# Nanobody variants against a RelE/ParE family toxin

The target is a type II toxin-antitoxin system RelE/ParE family toxin from Actinomycetota.

Target sequence: MNPTDVELHDEIEAWLSRLGQRDWDRVAVIIDRLATSGAAVRMPLSRSLGDGLFELRFTLRQTARRITYRFTKDGRIVLLTTFRKQRGNERHEVARAKRVAAQCAIEYP

Starting nanobody, numbered sequentially along the chain: QVQLQESGGGLVQPGGSLRLSCAASGFPFRIYAMSWVRQAPGEGREWVSSIGAFGGTTYYADSVKGRFTIARDNVKNTLYLLMDSLKSDDTAVYYCAKDVYENSNGGNFDYWGQGTQVTVSS

All structures and binding changes here are computational predictions, not lab measurements.

## CDR3 and the target strand

E102A, in the binder's CDR3, gives a large predicted gain over the starting design. Ala102 keeps the backbone hydrogen bond to target strand residue Val6 and adds contact with target Leu8. Nearby, binder Tyr101 gains a hydrogen bond to target Arg76, and binder Asn103 to the backbone of target Thr4. A methyl group probably suits these nonpolar surroundings better than a carboxylate, which is costly to strip of water. This variant becomes the incumbent.

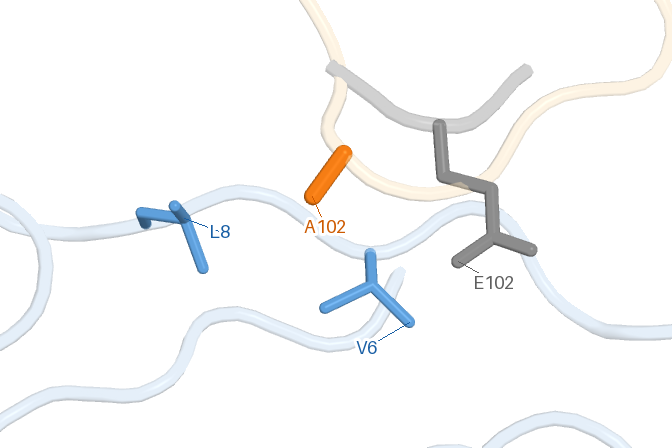
E102A beside target Val6 and Leu8, with the old side chain gray, the new one orange and target residues blue. In every panel, a dashed line is a polar contact in that particular model; only those that persist from model to model count as bonds in the text.

V100R, also in CDR3, leaves predicted binding essentially unchanged. Neither side chain makes lasting contact with the target, which may be why such different chemistry is tolerated. Val100 stays.

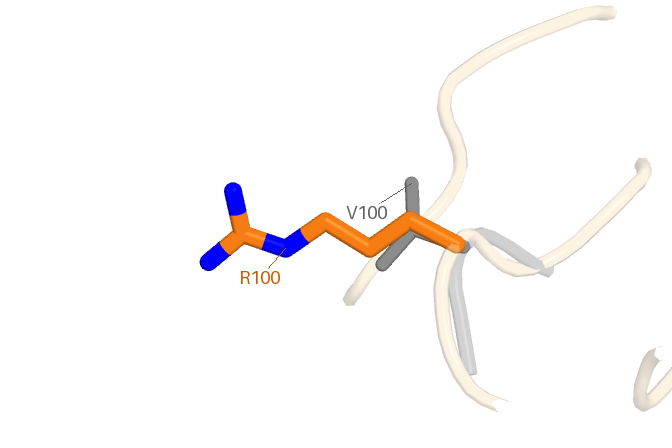
V100R, with no target residue close enough to be drawn.

## Around target Trp24

A53L, in CDR2, underperforms the incumbent in silico. Ala53 only grazes target Trp24, whereas leucine rests against both Trp24 and target Ile31. Its binder neighbor Phe54 loses those same residues and target Leu16, picking up target Val29 instead. Leucine seems to displace a useful neighbor, and new CDR3 contacts with target Ala35 and Asp5 do not compensate.

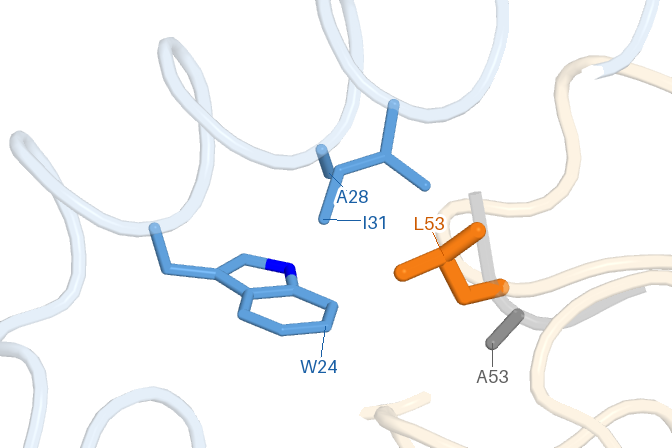
A53L with target Trp24, Ala28 and Ile31.

With R30K, in CDR1, the prediction is about level. Lysine preserves arginine's contact with target Trp24 and its hydrogen bond to the target backbone at Leu19, though not at Leu16. Both offer a long carbon chain ending in a positive hydrogen bond donor, which appears sufficient. The incumbent keeps Arg30.

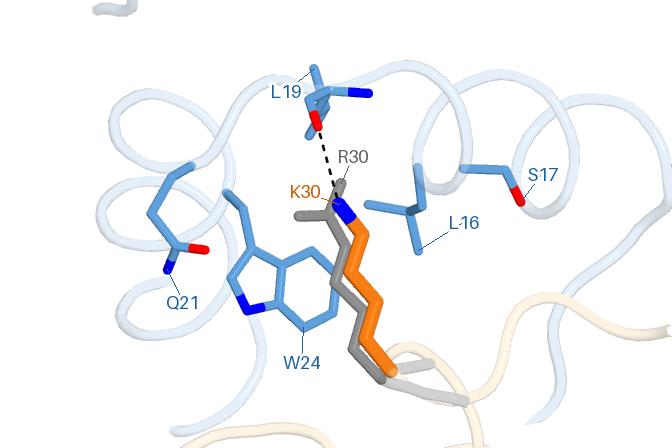
R30K with target Leu16, Leu19, Gln21 and Trp24.

## The target's N-terminal segment

Y101E, in CDR3, brings a large predicted loss. Tyr101 lies against target Asp5, Glu7 and Arg76 and hydrogen bonds to the arginine; the glutamate variant cannot be placed reliably on the target. Losing the ring and putting a negative charge near acidic residues are both plausible causes.

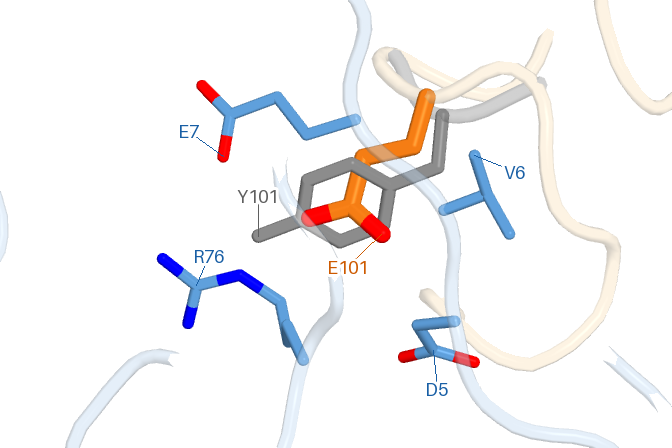
Y101E laid onto the incumbent's pose, with target Asp5, Val6, Glu7 and Arg76.

Y59R, in CDR2, roughly ties the incumbent in silico. Tyrosine's contact with target Pro3 gives way to a glancing one with target Asn2, while the backbone of binder Asn105 gains a hydrogen bond to target Asp5. Either the proline contact matters little or the trade is even. Tyr59 is retained.

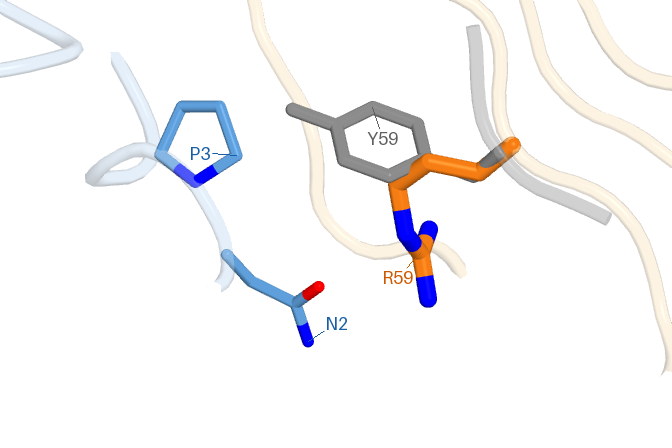
Y59R near target Asn2 and Pro3.

## CDR1 and the helix around target Glu13

For P28L, in CDR1, the result is a predicted loss. Leucine makes fuller contact with target Ser17 than proline does, and binder Ala102 adds packing against target Val6, so the contacts do not explain it. Proline's rigidity may help shape the loop.

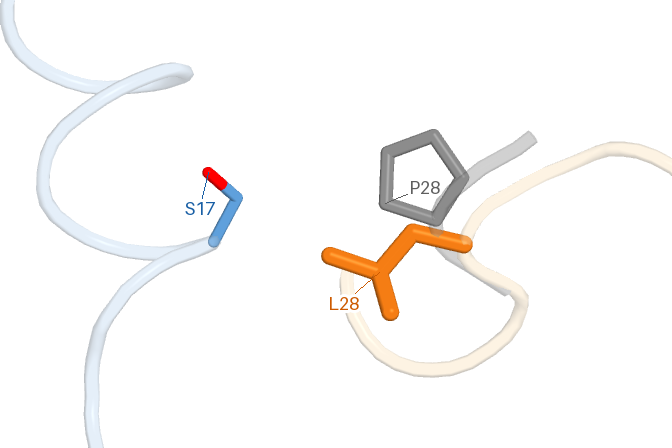
P28L beside target Ser17.

I31W, further along CDR1, underperforms by a wide margin in silico. Binder Ile31 fits among target Leu8, Glu13 and Trp24, but with tryptophan no dependable binding arrangement emerges. The indole is probably too large for that space.

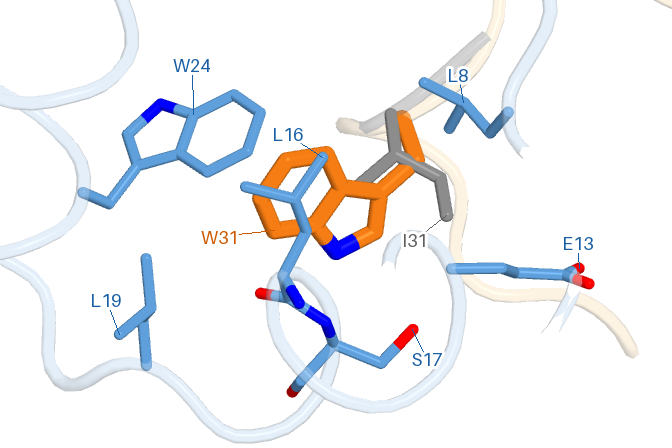
I31W laid onto the incumbent's pose, with target Leu8, Glu13, Leu16 and Trp24.

I31K produces a large predicted loss too, again leaving the nanobody's placement uncertain. Lysine might in principle pair with target Glu13, but it would also bring a charge up to target Leu8 and Trp24. Together, these variants suggest that the site needs a nonpolar side chain of moderate size.

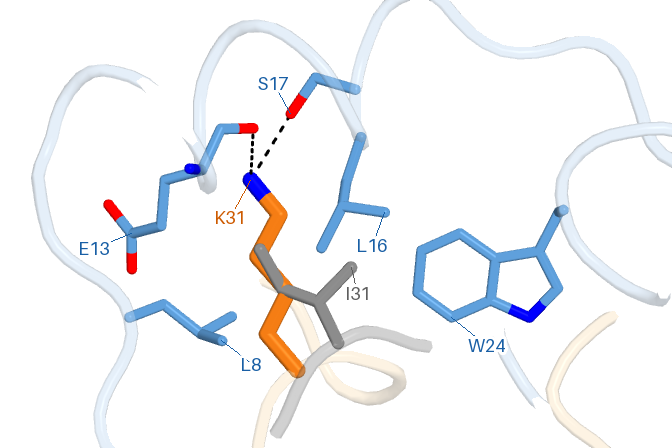
I31K with target Leu8, Glu13, Leu16 and Trp24.

## The patch around target Trp24 and Ala28

F54K, in CDR2, falls far below the incumbent in silico. Phe54 touches target helix residues Leu16, Trp24, Ala28, Ile31 and Asp32, of which lysine retains only Ala28. Binder contacts with target Pro3, Val6 and Leu8 are lost elsewhere. A charge on this mostly hydrophobic patch appears to unsettle the wider interface.

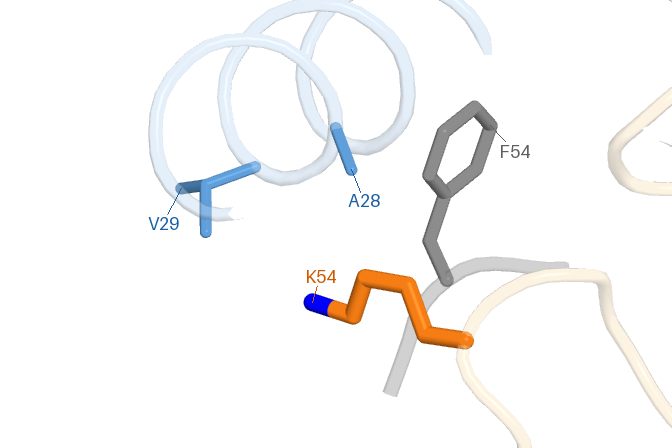
F54K with target Ala28 and Val29, the earlier binder laid onto the new pose.

F54I yields a predicted gain and is carried forward with E102A as the new incumbent. Ile54 holds on to target Trp24, Ala28, Ile31 and Asp32 while giving up Leu16. No added contact accounts for the improvement, but a compact, branched hydrophobe may fit more comfortably than a flat ring.

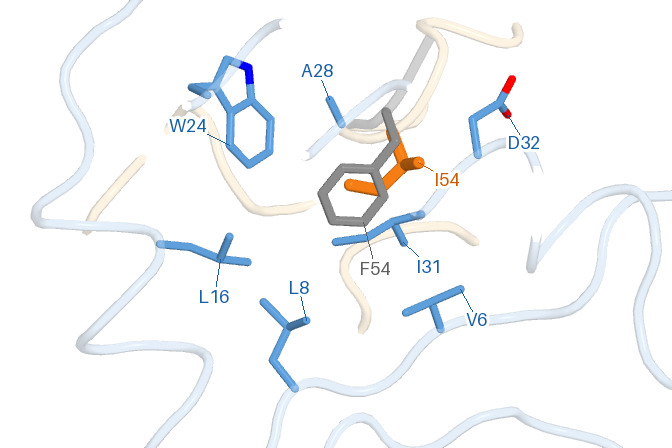
F54I with target Leu16, Trp24, Ala28, Ile31 and Asp32.

A102F, back in CDR3, underperforms this incumbent in silico. Phenylalanine keeps the backbone bond to target Val6 and the Leu8 contact, and reaches on to target Trp24, Ala28 and Ile31. However, binder Ile54 loses target Ile31, binder Tyr101 loses its hydrogen bond to target Arg76, and binder Asn103 trades its backbone pairing with target Val6 for a side-chain bond. The ring probably crowds its neighbors, at a cost greater than its extra contacts repay.

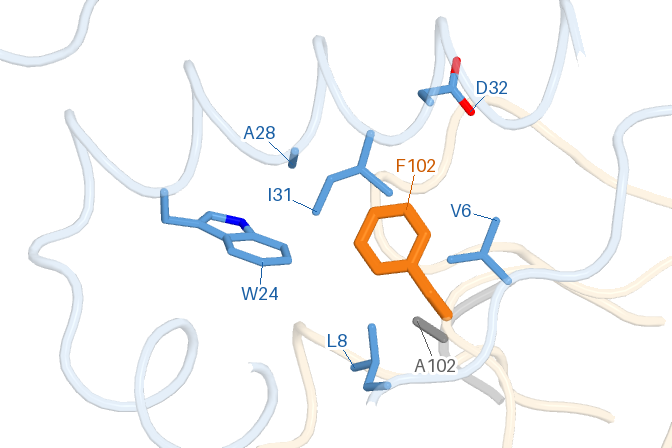
A102F with target Val6, Leu8, Trp24, Ala28 and Ile31.

R30S, in CDR1, comes out as a large predicted loss. In this incumbent, Arg30 hydrogen bonds to target Gln21 and the backbone of target Leu16 and Leu19, while lying along Trp24. Serine merely brushes the tryptophan. Since lysine is tolerated, the likely requirement is reach, perhaps together with positive charge.

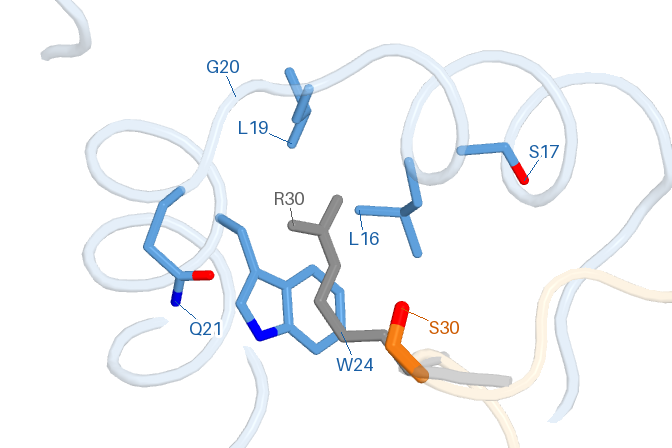
R30S with target Leu16, Leu19, Gln21 and Trp24.

## CDR3 near target Asp5

S104A outperforms the incumbent in silico and joins the retained changes. Ser104 makes only marginal contact with target Asp5, and alanine has no steady partner. Elsewhere, binder Pro28, Ile54 and Asn103 gain contact with target Glu13, Val6 and Asp5, respectively, although Asn103 loses its backbone pairing with Val6. The benefit looks indirect, possibly arising from a shift in the loop's preferred shape.

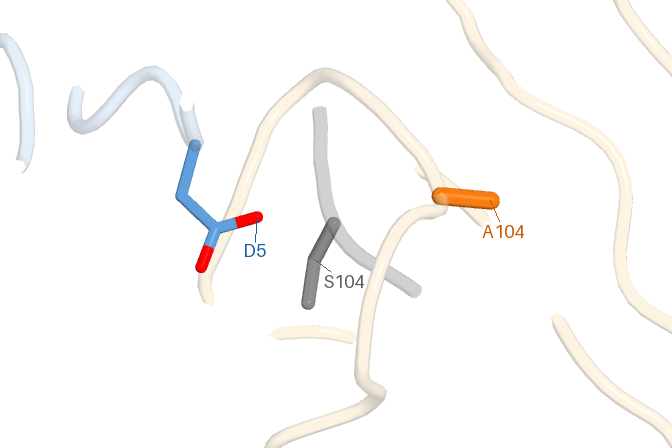
S104A near target Asp5.

## CDR1 and CDR2 on the helical face

With I54T, in CDR2, there is a large predicted loss. Threonine keeps target Ala28 and forms a hydrogen bond to target Asp32, but lacks isoleucine's packing against target Val6 and Ile31. Binder Pro28 also loses target Ser17. Isoleucine and threonine are both beta-branched, so the missing nonpolar surface is the likelier cause.

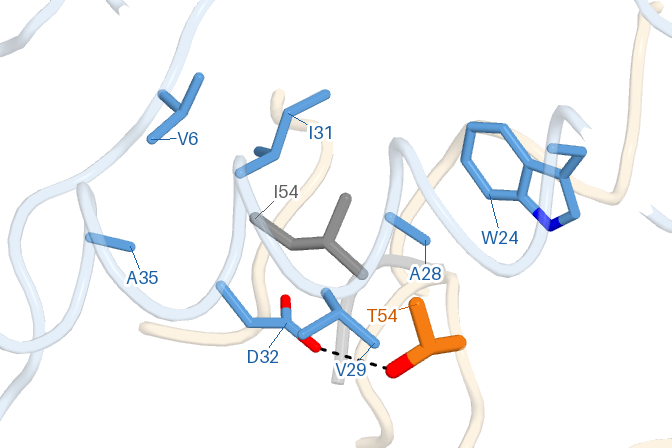
I54T with target Val6, Ala28, Ile31 and Asp32.

P28D, in CDR1, underperforms heavily in silico. Pro28 now sits against target Glu13 and Ser17. Aspartate hydrogen bonds to the serine but leaves the glutamate, and binder Ile54 loses target Val6. As with leucine, the loop may miss proline's constraint, and repulsion from Glu13 could add to the penalty.

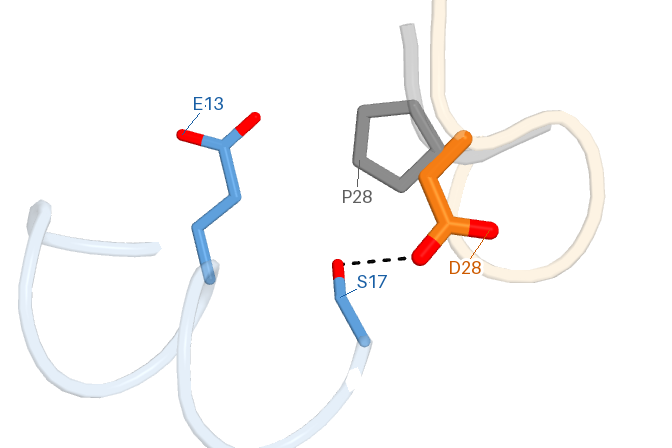
P28D beside target Glu13 and Ser17.

Y32H, also in CDR1, shows a large predicted loss. Histidine preserves tyrosine's hydrogen bond to target Glu13 but not its packing against that residue and target Leu8. A new backbone hydrogen bond from binder Gly106 to target Asp5 does not offset this, suggesting that the larger ring supplies much of tyrosine's value.

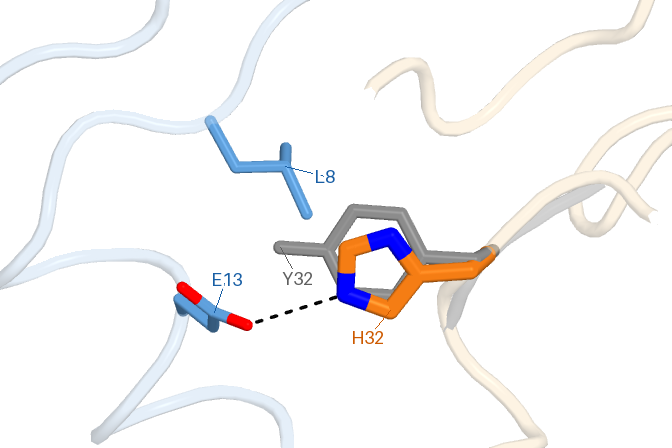
Y32H with target Leu8 and Glu13.

I54R, in CDR2, trails the incumbent by a long way in silico. Where isoleucine nestles against target Val6, Ala28, Ile31 and Asp32, arginine gives no trustworthy model of the complex. As with lysine, a long, charged side chain seems poorly matched to this patch, even with Asp32 nearby.

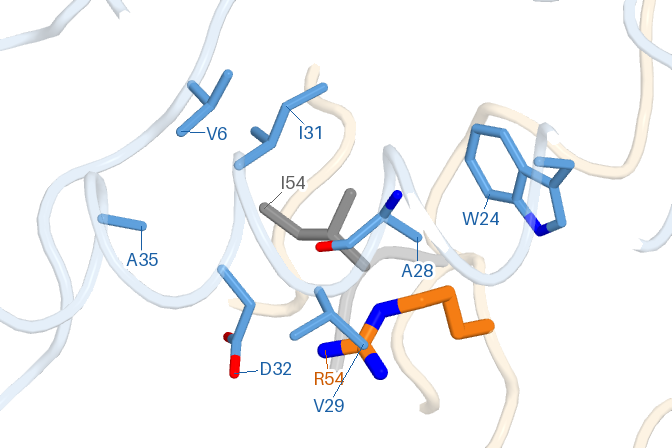
I54R laid onto the incumbent's pose, with target Val6, Ala28, Ile31 and Asp32.

## The interface as a whole

The best design overall carries E102A, F54I and S104A. It far outperforms the starting nanobody in silico, and its interface is predicted with confidence.

Final sequence: QVQLQESGGGLVQPGGSLRLSCAASGFPFRIYAMSWVRQAPGEGREWVSSIGAIGGTTYYADSVKGRFTIARDNVKNTLYLLMDSLKSDDTAVYYCAKDVYANANGGNFDYWGQGTQVTVSS

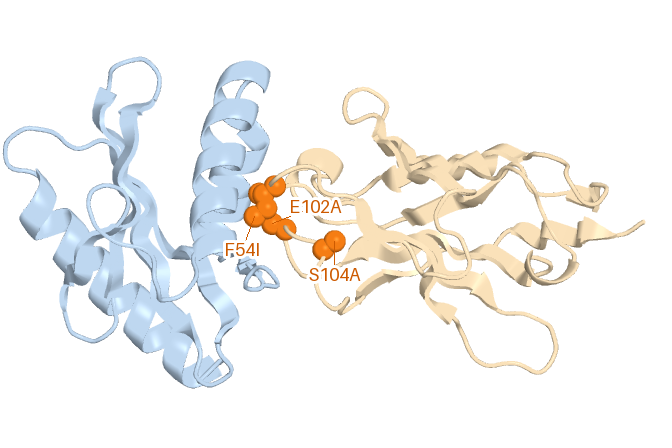
The final complex, with the target pale blue, the binder pale orange and side chains that differ from the start as orange spheres.

The predictions favor closely fitted nonpolar side chains over the target surface formed by Val6, Leu8, Leu16, Trp24, Ala28 and Ile31. On the binder, that means isoleucine at 31 and 54, and alanine at 53 and 102, where larger residues appear to compete with position 54. Around this core, they favor proline at 28, a long, positive donor at 30, tyrosine at 32 and 101, and backbone pairing between position 102 and target Val6. Alanine is preferred to serine at 104, while 59 and 100 both tolerate arginine.

They disfavor the charged residues tried at binder positions 28, 31, 54, 101 and 102, extra bulk at 28, 31, 53 or 102, and smaller polar replacements at 30, 32 or 54. On this target, a side chain that adds contacts can still lower predicted binding if its neighbors lose theirs.